Biochemist: The site is mostly helical and rich in alanine, with arginines and aromatic rings nearby. How does an antibody grip such small side chains while accommodating positive charge? The target is a CopG family ribbon-helix-helix protein from Stenotrophomonas.

Target sequence: MTLTPKPPLTAVLPKVSLSSTLRQALAARARAAGVSESEAVRQWLTAYLARPQLLRSPVAGPRDDRLSPIQASRDLADRVRREAQRQHVSVAELIRRVVAFQVL

Starting antibody Fv, numbered sequentially along each chain: VH: QVQLVESGPALVKPTQTLTLTCSFSGFSLSTTGVSISWIRQPPGKALEWLALIYSSDNKYYSSSLKTRLTISKDTSKSQVVLTMTNMDPVDTATYYCARSNDLLGFNPDRSDLWGRGTLVTVSS VL: QPVLTQPPSASGTPGQRVTISCSGSSSNFGRYRVSWYQQVPGTAPKLLIYGNSYRASGVPDRFSGSKSATSASLAISGLQSEDEADYYCAAWDIINLGNYVFGGGTKLTVL

Modelled complex:
Amino acid sequence: MTLTPKPPLTAVLPKVSLSSTLRQALAARARAAGVSESEAVRQWLTAYLARPQLLRSPVAGPRDDRLSPIQASRDLADRVRREAQRQHVSVAELIRRVVAFQVL
Amino acid sequence: QVQLVESGPALVKPTQTLTLTCSFSGFSLSTTGVSISWIRQPPGKALEWLALIYSSDNKYYSSSLKTRLTISKDTSKSQVVLTMTNMDPVDTATYYCARSNDLLGFNPDRSDLWGRGTLVTVSS
Amino acid sequence: QPVLTQPPSASGTPGQRVTISCSGSSSNFGRYRVSWYQQVPGTAPKLLIYGNSYRASGVPDRFSGSKSATSASLAISGLQSEDEADYYCAAWDIINLGNYVFGGGTKLTVL
Repeated sequence: MTLTPKPPLTAVLPKVSLSSTLRQALAARARAAGVSESEAVRQWLTAYLARPQLLRSPVAGPRDDRLSPIQASRDLADRVRREAQRQHVSVAELIRRVVAFQVL
Repeated sequence: QVQLVESGPALVKPTQTLTLTCSFSGFSLSTTGVSISWIRQPPGKALEWLALIYSSDNKYYSSSLKTRLTISKDTSKSQVVLTMTNMDPVDTATYYCARSNDLLGFNPDRSDLWGRGTLVTVSS
Repeated sequence: QPVLTQPPSASGTPGQRVTISCSGSSSNFGRYRVSWYQQVPGTAPKLLIYGNSYRASGVPDRFSGSKSATSASLAISGLQSEDEADYYCAAWDIINLGNYVFGGGTKLTVL
């Protein structure tokens, strides 16, 4: 636990390419929740990292679209990197898997 | 104790407007990313999804019934209200409210907590 | 917008494996996310499977779900008398969030 009151979003997560279908599904979910797509992804990653489960299958589909850049706190970015390393996947693939788990 | 309870039962006449209230306890729409759906089931028949409201106040309706349905919430009273206009005998059914328990509250296919249901009879 | 077709009935004996199918009519069925509900007569439905294959909290691992581009399946292994109930599949469009349909239901009898 950090002692900072409010962690600033001072890091940017790596670029994530994904299918147009997955991108549209993310957009629909973020709109329904009333948050930005970046905020939806940050919240899903934060919840996932609190109780990680192995998402074994690579995300299928073409890489014909991409996420807008995801701003994150330094702590969140570090935790995402460590978890991707533990699972032996890229950060982009971890993010794709978490998004696919939520929307597919 | 986490629960939902539908108002009723109700007896309405054809053409009247039905108003149903889902009262819930043990969770809040404002703080959890929860969504509430309404689903009905005519006697001896299949379930039919009607409407959904998110904590964001975004609303979704069954395409076949959307002109007859309105869903709203009152977070301070822990209630969600469904109105359905121009009732007809074919609308006789048990009506359920259900909560989606998901991260950010966005998965209507994950309705893991249901009310007991309330019978609505539309007599000719 | 798919029509979800389930067999109206299924049966098995205790200990057997039973599979209940859910066929989607739409070419877009691959875009839909499937859930399964159990309903004991006179009670509200209970969520068994969501997200095509994920078990809801408290559901025994003898219940499993799968999905293809045109159909979905619920499997019950080690069948027990308490599994006698109606089973509904439901499909939700991951892009058009107002597009949510239920199948007609399958009455499972444990012999």

Structural biologist: All structures and binding effects here are computed, not measured. Each step is compared with the template, the best design so far.

Biochemist: True or false: with heavy Asp109Arg, the antibody binds less well than the starting template.

Structural biologist: False; it is predicted to bind better and becomes the template. Neither side chain at this CDR-H3 position touches the target steadily, but the pose shifts. Heavy Pro108 gains target Phe101, heavy Leu103 leaves target Trp44 and Ala47, and heavy Phe106 loses its backbone hydrogen bond to target Arg29. The benefit may be indirect, through loop shape.

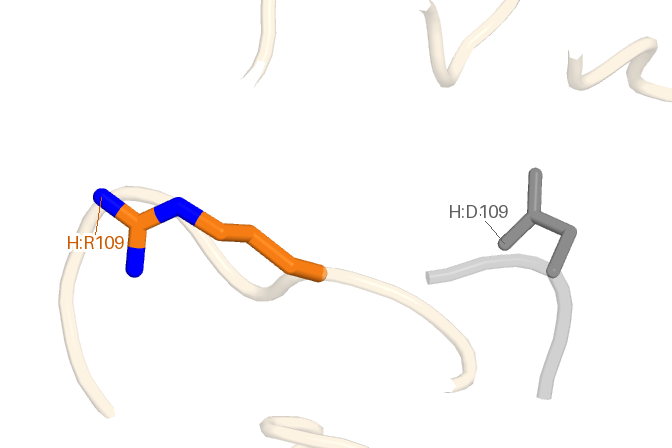
Heavy Asp109Arg, the old antibody laid onto the new pose, with the old side chain gray, the new orange, and no target residue (blue in close-ups) near enough to draw. Throughout, dashed lines are the polar contacts of just the one model drawn; only those that persist from model to model count as bonds in the text.

Biochemist: Does heavy Ser56Asn, in CDR-H2, compromise recognition?

Structural biologist: Yes, predicted recognition suffers. Serine hydrogen-bonds to the backbone of target Ala32 and rests against Ala33. Asparagine bonds to Ala33's backbone instead, while heavy Asn58 and Leu104 lose their packing on those alanines. The longer side chain may fit this pose awkwardly.

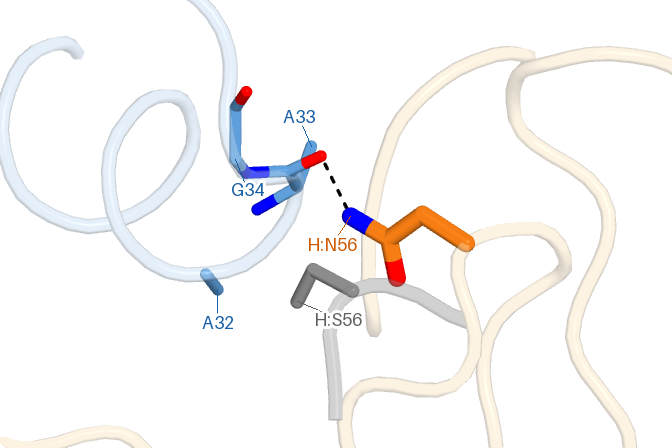
Heavy Ser56Asn beside target Ala32, Ala33 and Gly34.

Biochemist: True or false: heavy Leu104Pro, in CDR-H3, would favor binding.

Structural biologist: False; predicted binding is about the same, so the template stays. Leucine lies against target Ala33, Val35, Ala40 and Trp44, whereas proline meets only Gln43. That hydrophobic patch apparently contributes less than its size suggests.

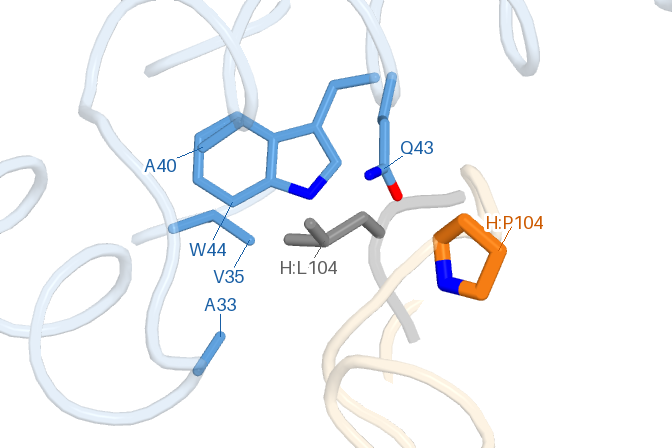
Heavy Leu104Pro with target Ala33, Val35, Ala40, Gln43 and Trp44.

Biochemist: Would light Ile95Ala, in CDR-L3, be preferred over the template?

Structural biologist: No, the template is predicted to bind far better. Isoleucine leans on target Gln24. With alanine, the complex cannot be placed reliably, so I can only infer that the lost nonpolar bulk matters.

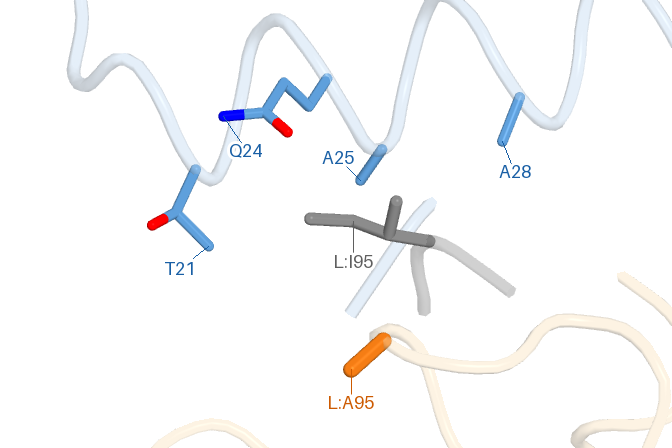
Light Ile95Ala, laid onto the template's pose, near target Thr21, Gln24, Ala25 and Ala28.

Biochemist: True or false: with light Asn96Ser next door, the antibody no longer binds as well.

Structural biologist: True, it is expected to bind less well. Neither residue makes a lasting target contact. Elsewhere, heavy Phe106 gains target Val98 and Gln102, while heavy Asn58 and Tyr60 lose their packing on target Ala32. Asparagine may support the loop's shape, but the contacts don't establish that.

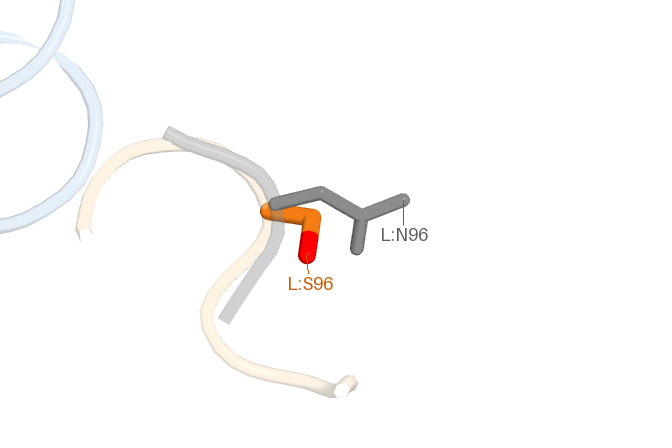
Light Asn96Ser, with no target residue near enough to draw.

Biochemist: Does light Ile94Leu, in the same loop, compromise recognition?

Structural biologist: Yes, severely, in the prediction. Both isomers touch target Ala25 and Leu104, although heavy Leu104 loses target Ala40 and heavy Pro108 loses target Phe101. The local contacts don't explain so large a drop. Perhaps isoleucine's branch near the backbone sets a shape that leucine cannot match.

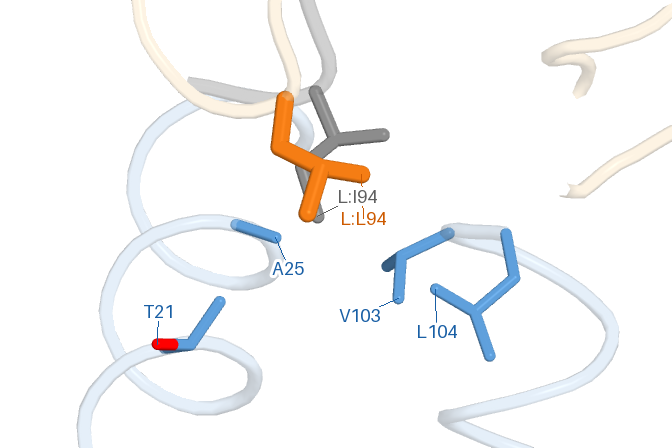
Light Ile94Leu with target Thr21, Ala25, Val103 and Leu104.

Biochemist: True or false: heavy Leu104Val would favor binding.

Structural biologist: False; computed binding hardly changes, and leucine stays. The shorter valine gives up leucine's patch and finds no stable partner, while heavy Phe106 gains target Val98 and light Ile95 gains target Ala25. As with proline, that patch seems dispensable.

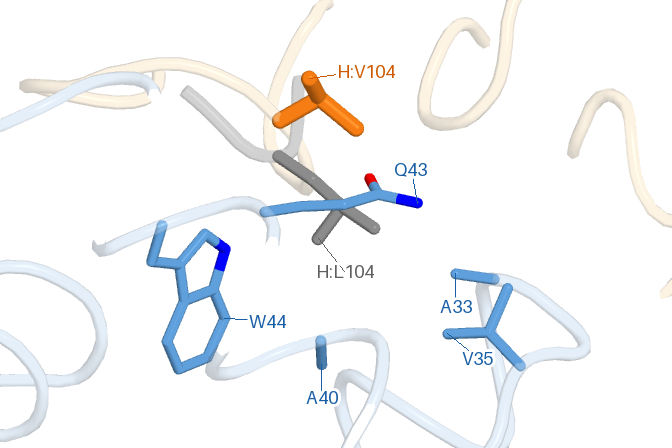
Heavy Leu104Val with target Ala33, Val35, Ala40, Gln43 and Trp44.

Biochemist: Would light Ile95Thr be preferred over the template?

Structural biologist: No, it is predicted to bind far worse. Threonine keeps the contact with target Gln24 and even adds Ala25. It branches like isoleucine but is smaller and carries a hydroxyl, so touching this helix seems insufficient without enough hydrophobic surface.

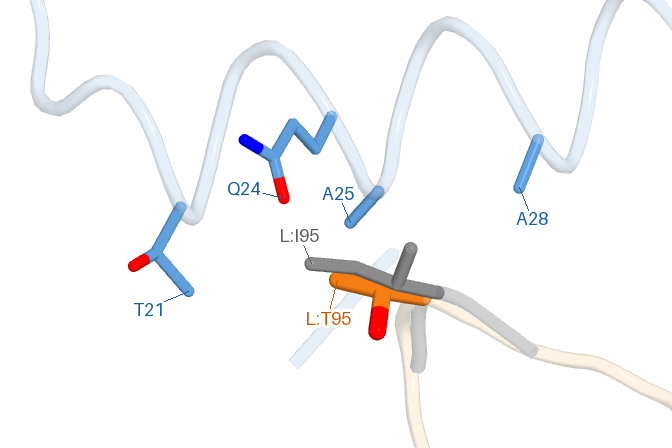
Light Ile95Thr against target Thr21, Gln24, Ala25 and Ala28.

Biochemist: True or false: with heavy Phe106Trp, in CDR-H3, the antibody binds less well.

Structural biologist: False; it is modelled to bind about as well, which leaves the template unchanged. Phenylalanine touches target Ala47, and the larger indole also reaches Tyr48, Phe101 and Gln102. Heavy Pro108 loses target Phe101, though, and the broader coverage brings no net gain.

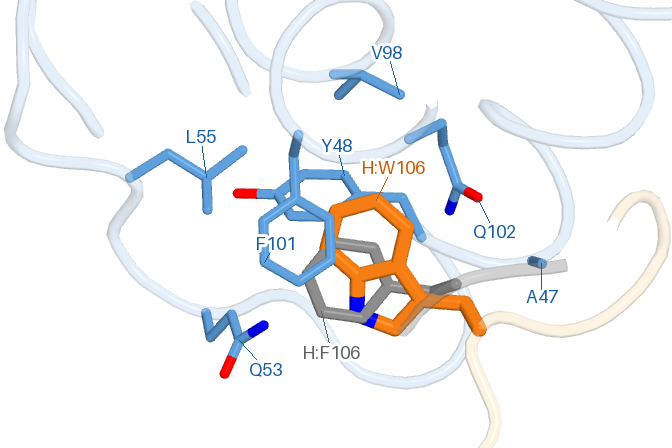
Heavy Phe106Trp among target Ala47, Tyr48, Phe101 and Gln102.

Biochemist: Does light Tyr54Phe, in CDR-L2, compromise recognition?

Structural biologist: No, predicted recognition is essentially unaffected, and tyrosine stays. Either ring sits against target Phe101, suggesting that the hydroxyl adds little. Meanwhile, heavy Asp102 and Leu103 gain packing on target Arg29 and Trp44, respectively, and heavy Leu104 loses most of its patch.

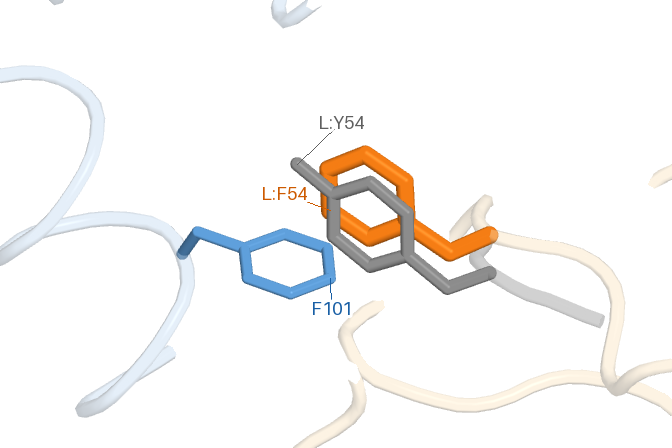
Light Tyr54Phe beside target Phe101.

Biochemist: True or false: heavy Phe106Ala would favor binding.

Structural biologist: False; expected binding stays about level, and the template stands. Alanine gives up target Ala47 and only grazes Phe101 and Gln102, while heavy Leu104 slips off target Ala33 and Ala40. Since neither enlarging nor removing the ring matters much, it is probably not an anchor.

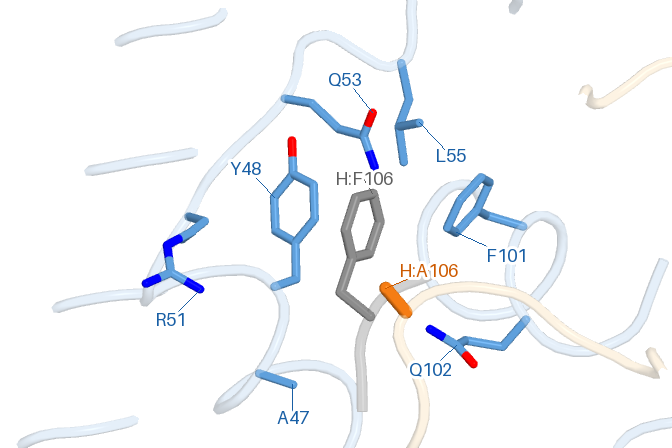
Heavy Phe106Ala near target Ala47, Tyr48, Phe101 and Gln102.

Biochemist: Would light Leu97Asn, in CDR-L3, be preferred over the template?

Structural biologist: No, the prediction strongly favors the template. Leucine covers target Ala28, whereas the asparagine variant has no trustworthy pose. An amide is costly to strip of water, and alanine's methyl offers no hydrogen bond in return, which may explain the loss.

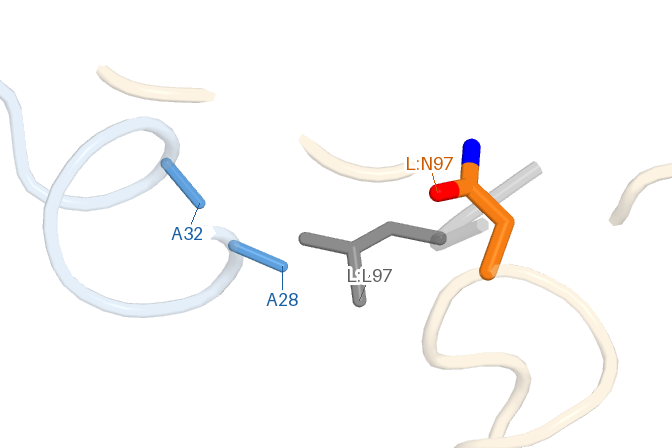
Light Leu97Asn near target Ala28 and Ala32.

Biochemist: True or false: with heavy Phe106Leu, the antibody no longer binds as well.

Structural biologist: False; predicted binding is comparable, so phenylalanine remains. Leucine leaves target Ala47 and merely brushes Gln102, and heavy Leu104 loses target Ala40. The position appears to tolerate nonpolar side chains of very different sizes.

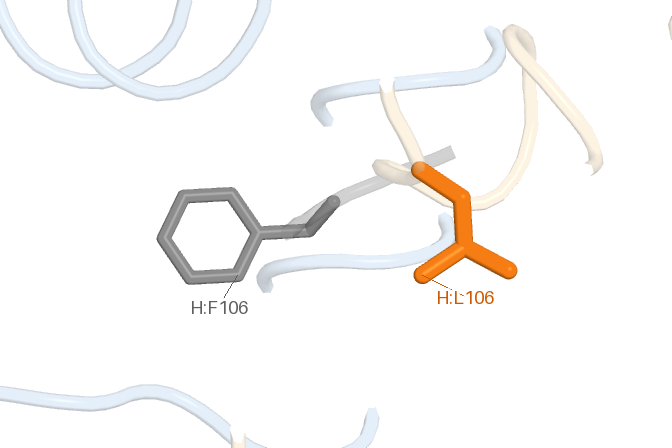
Heavy Phe106Leu, the old antibody laid onto the new pose, with no target residue near enough to draw.

Biochemist: Does light Ile95Pro compromise recognition?

Structural biologist: Yes, predicted recognition is far poorer. No dependable pose emerges to show what replaces isoleucine's contact with target Gln24. Proline restricts the backbone, but like alanine and threonine it also offers less nonpolar reach, which is plausibly their shared problem.

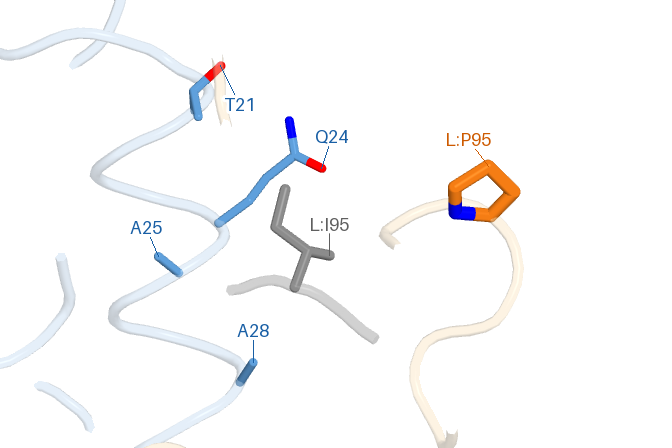
Light Ile95Pro, laid onto the template's pose, near target Thr21, Gln24, Ala25 and Ala28.

Biochemist: True or false: light Arg33Ala, in CDR-L1, would favor binding.

Structural biologist: True, as computed, and it becomes the template, retaining heavy Arg109. Alanine keeps arginine's contact with target Leu104. Light Ile95 now also reaches target Thr21 and Ala25, while heavy Pro108 leaves target Phe101. Removing bulk may let CDR-L3 settle closer. Relief of repulsion is also possible, though this arginine's close approach to target Arg29 appears only in the starting pose.

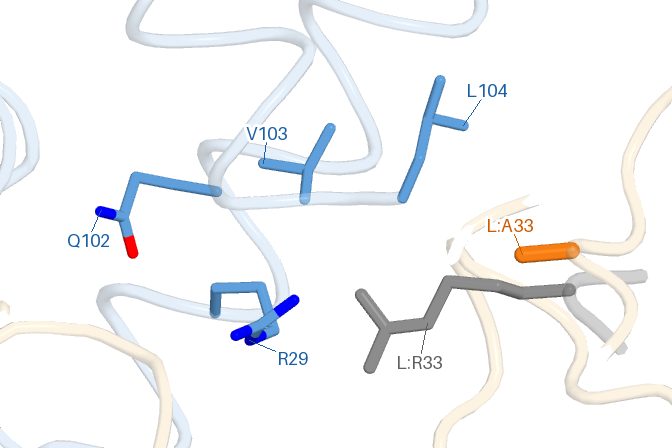
Light Arg33Ala with target Arg29, Gln102, Val103 and Leu104.

Biochemist: Would heavy Ser56Asn be preferred on this new template?

Structural biologist: No; neither is predicted to bind better, so serine stays. Asparagine loses the hydrogen bond to target Ala32 and only skims Ala32 and Ala33. Heavy Tyr54 and Asn58 lose their packing on that Ala32, and Asn58 its bond to target Arg31's backbone. Heavy Arg109 gains hydrogen bonds to the backbones of target Phe101 and Leu104, despite nearing the like charge of Arg29. Those bonds may compensate, so the substitution's cost seems to depend on its background.

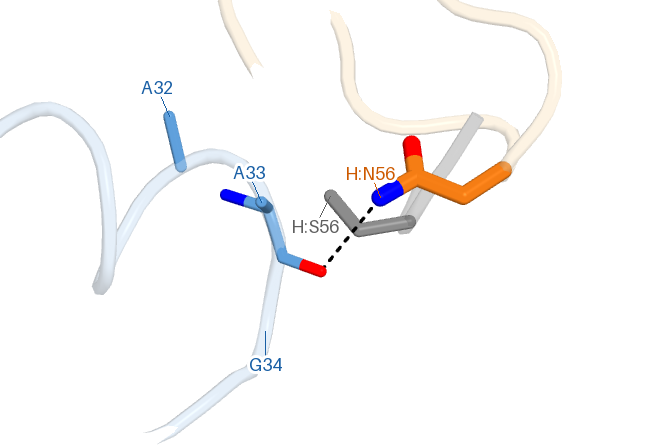
Heavy Ser56Asn beside target Ala32, Ala33 and Gly34.

Biochemist: Which design is best overall?

Structural biologist: The one carrying heavy Asp109Arg/light Arg33Ala. It is predicted to bind far better than the start, with moderate confidence in its interface.

Its sequence: VH: QVQLVESGPALVKPTQTLTLTCSFSGFSLSTTGVSISWIRQPPGKALEWLALIYSSDNKYYSSSLKTRLTISKDTSKSQVVLTMTNMDPVDTATYYCARSNDLLGFNPRRSDLWGRGTLVTVSS VL: QPVLTQPPSASGTPGQRVTISCSGSSSNFGRYAVSWYQQVPGTAPKLLIYGNSYRASGVPDRFSGSKSATSASLAISGLQSEDEADYYCAAWDIINLGNYVFGGGTKLTVL

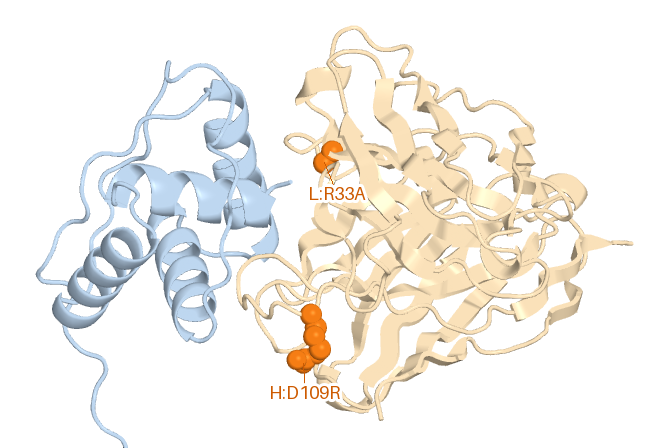
The final complex, target pale blue and antibody pale orange, with side chains that differ from the start as orange spheres.

Biochemist: So what does this target want from a binder?

Structural biologist: Above all, the predictions favor well-fitted aliphatic side chains along the target helix from Thr21 to Arg29. Light Ile94 meets Ala25 and the target's terminal Leu104, light Ile95 covers Thr21, Gln24 and Ala25, and light Leu97 covers Ala28 and Arg29. Every substitution tried at these positions costs heavily.

Farther along, heavy Tyr54 and Tyr60 flank target Ala32, while small polar heavy Ser56 and Asn58 hydrogen-bond to the target backbone. Acidic heavy Asp102 forms a salt bridge with target Arg29, and light Tyr54 offers a ring to target Phe101. Of these, only heavy 56 and light 54 are probed by substitution.

The predictions also favor alanine over arginine at light 33 and arginine over aspartate at heavy 109, while heavy 104 and 106 tolerate varied nonpolar side chains. They advise against shrinking, reshaping or adding polarity to the CDR-L3 hydrophobes, swapping light Asn96 for serine, or assuming that more contacts will improve predicted binding.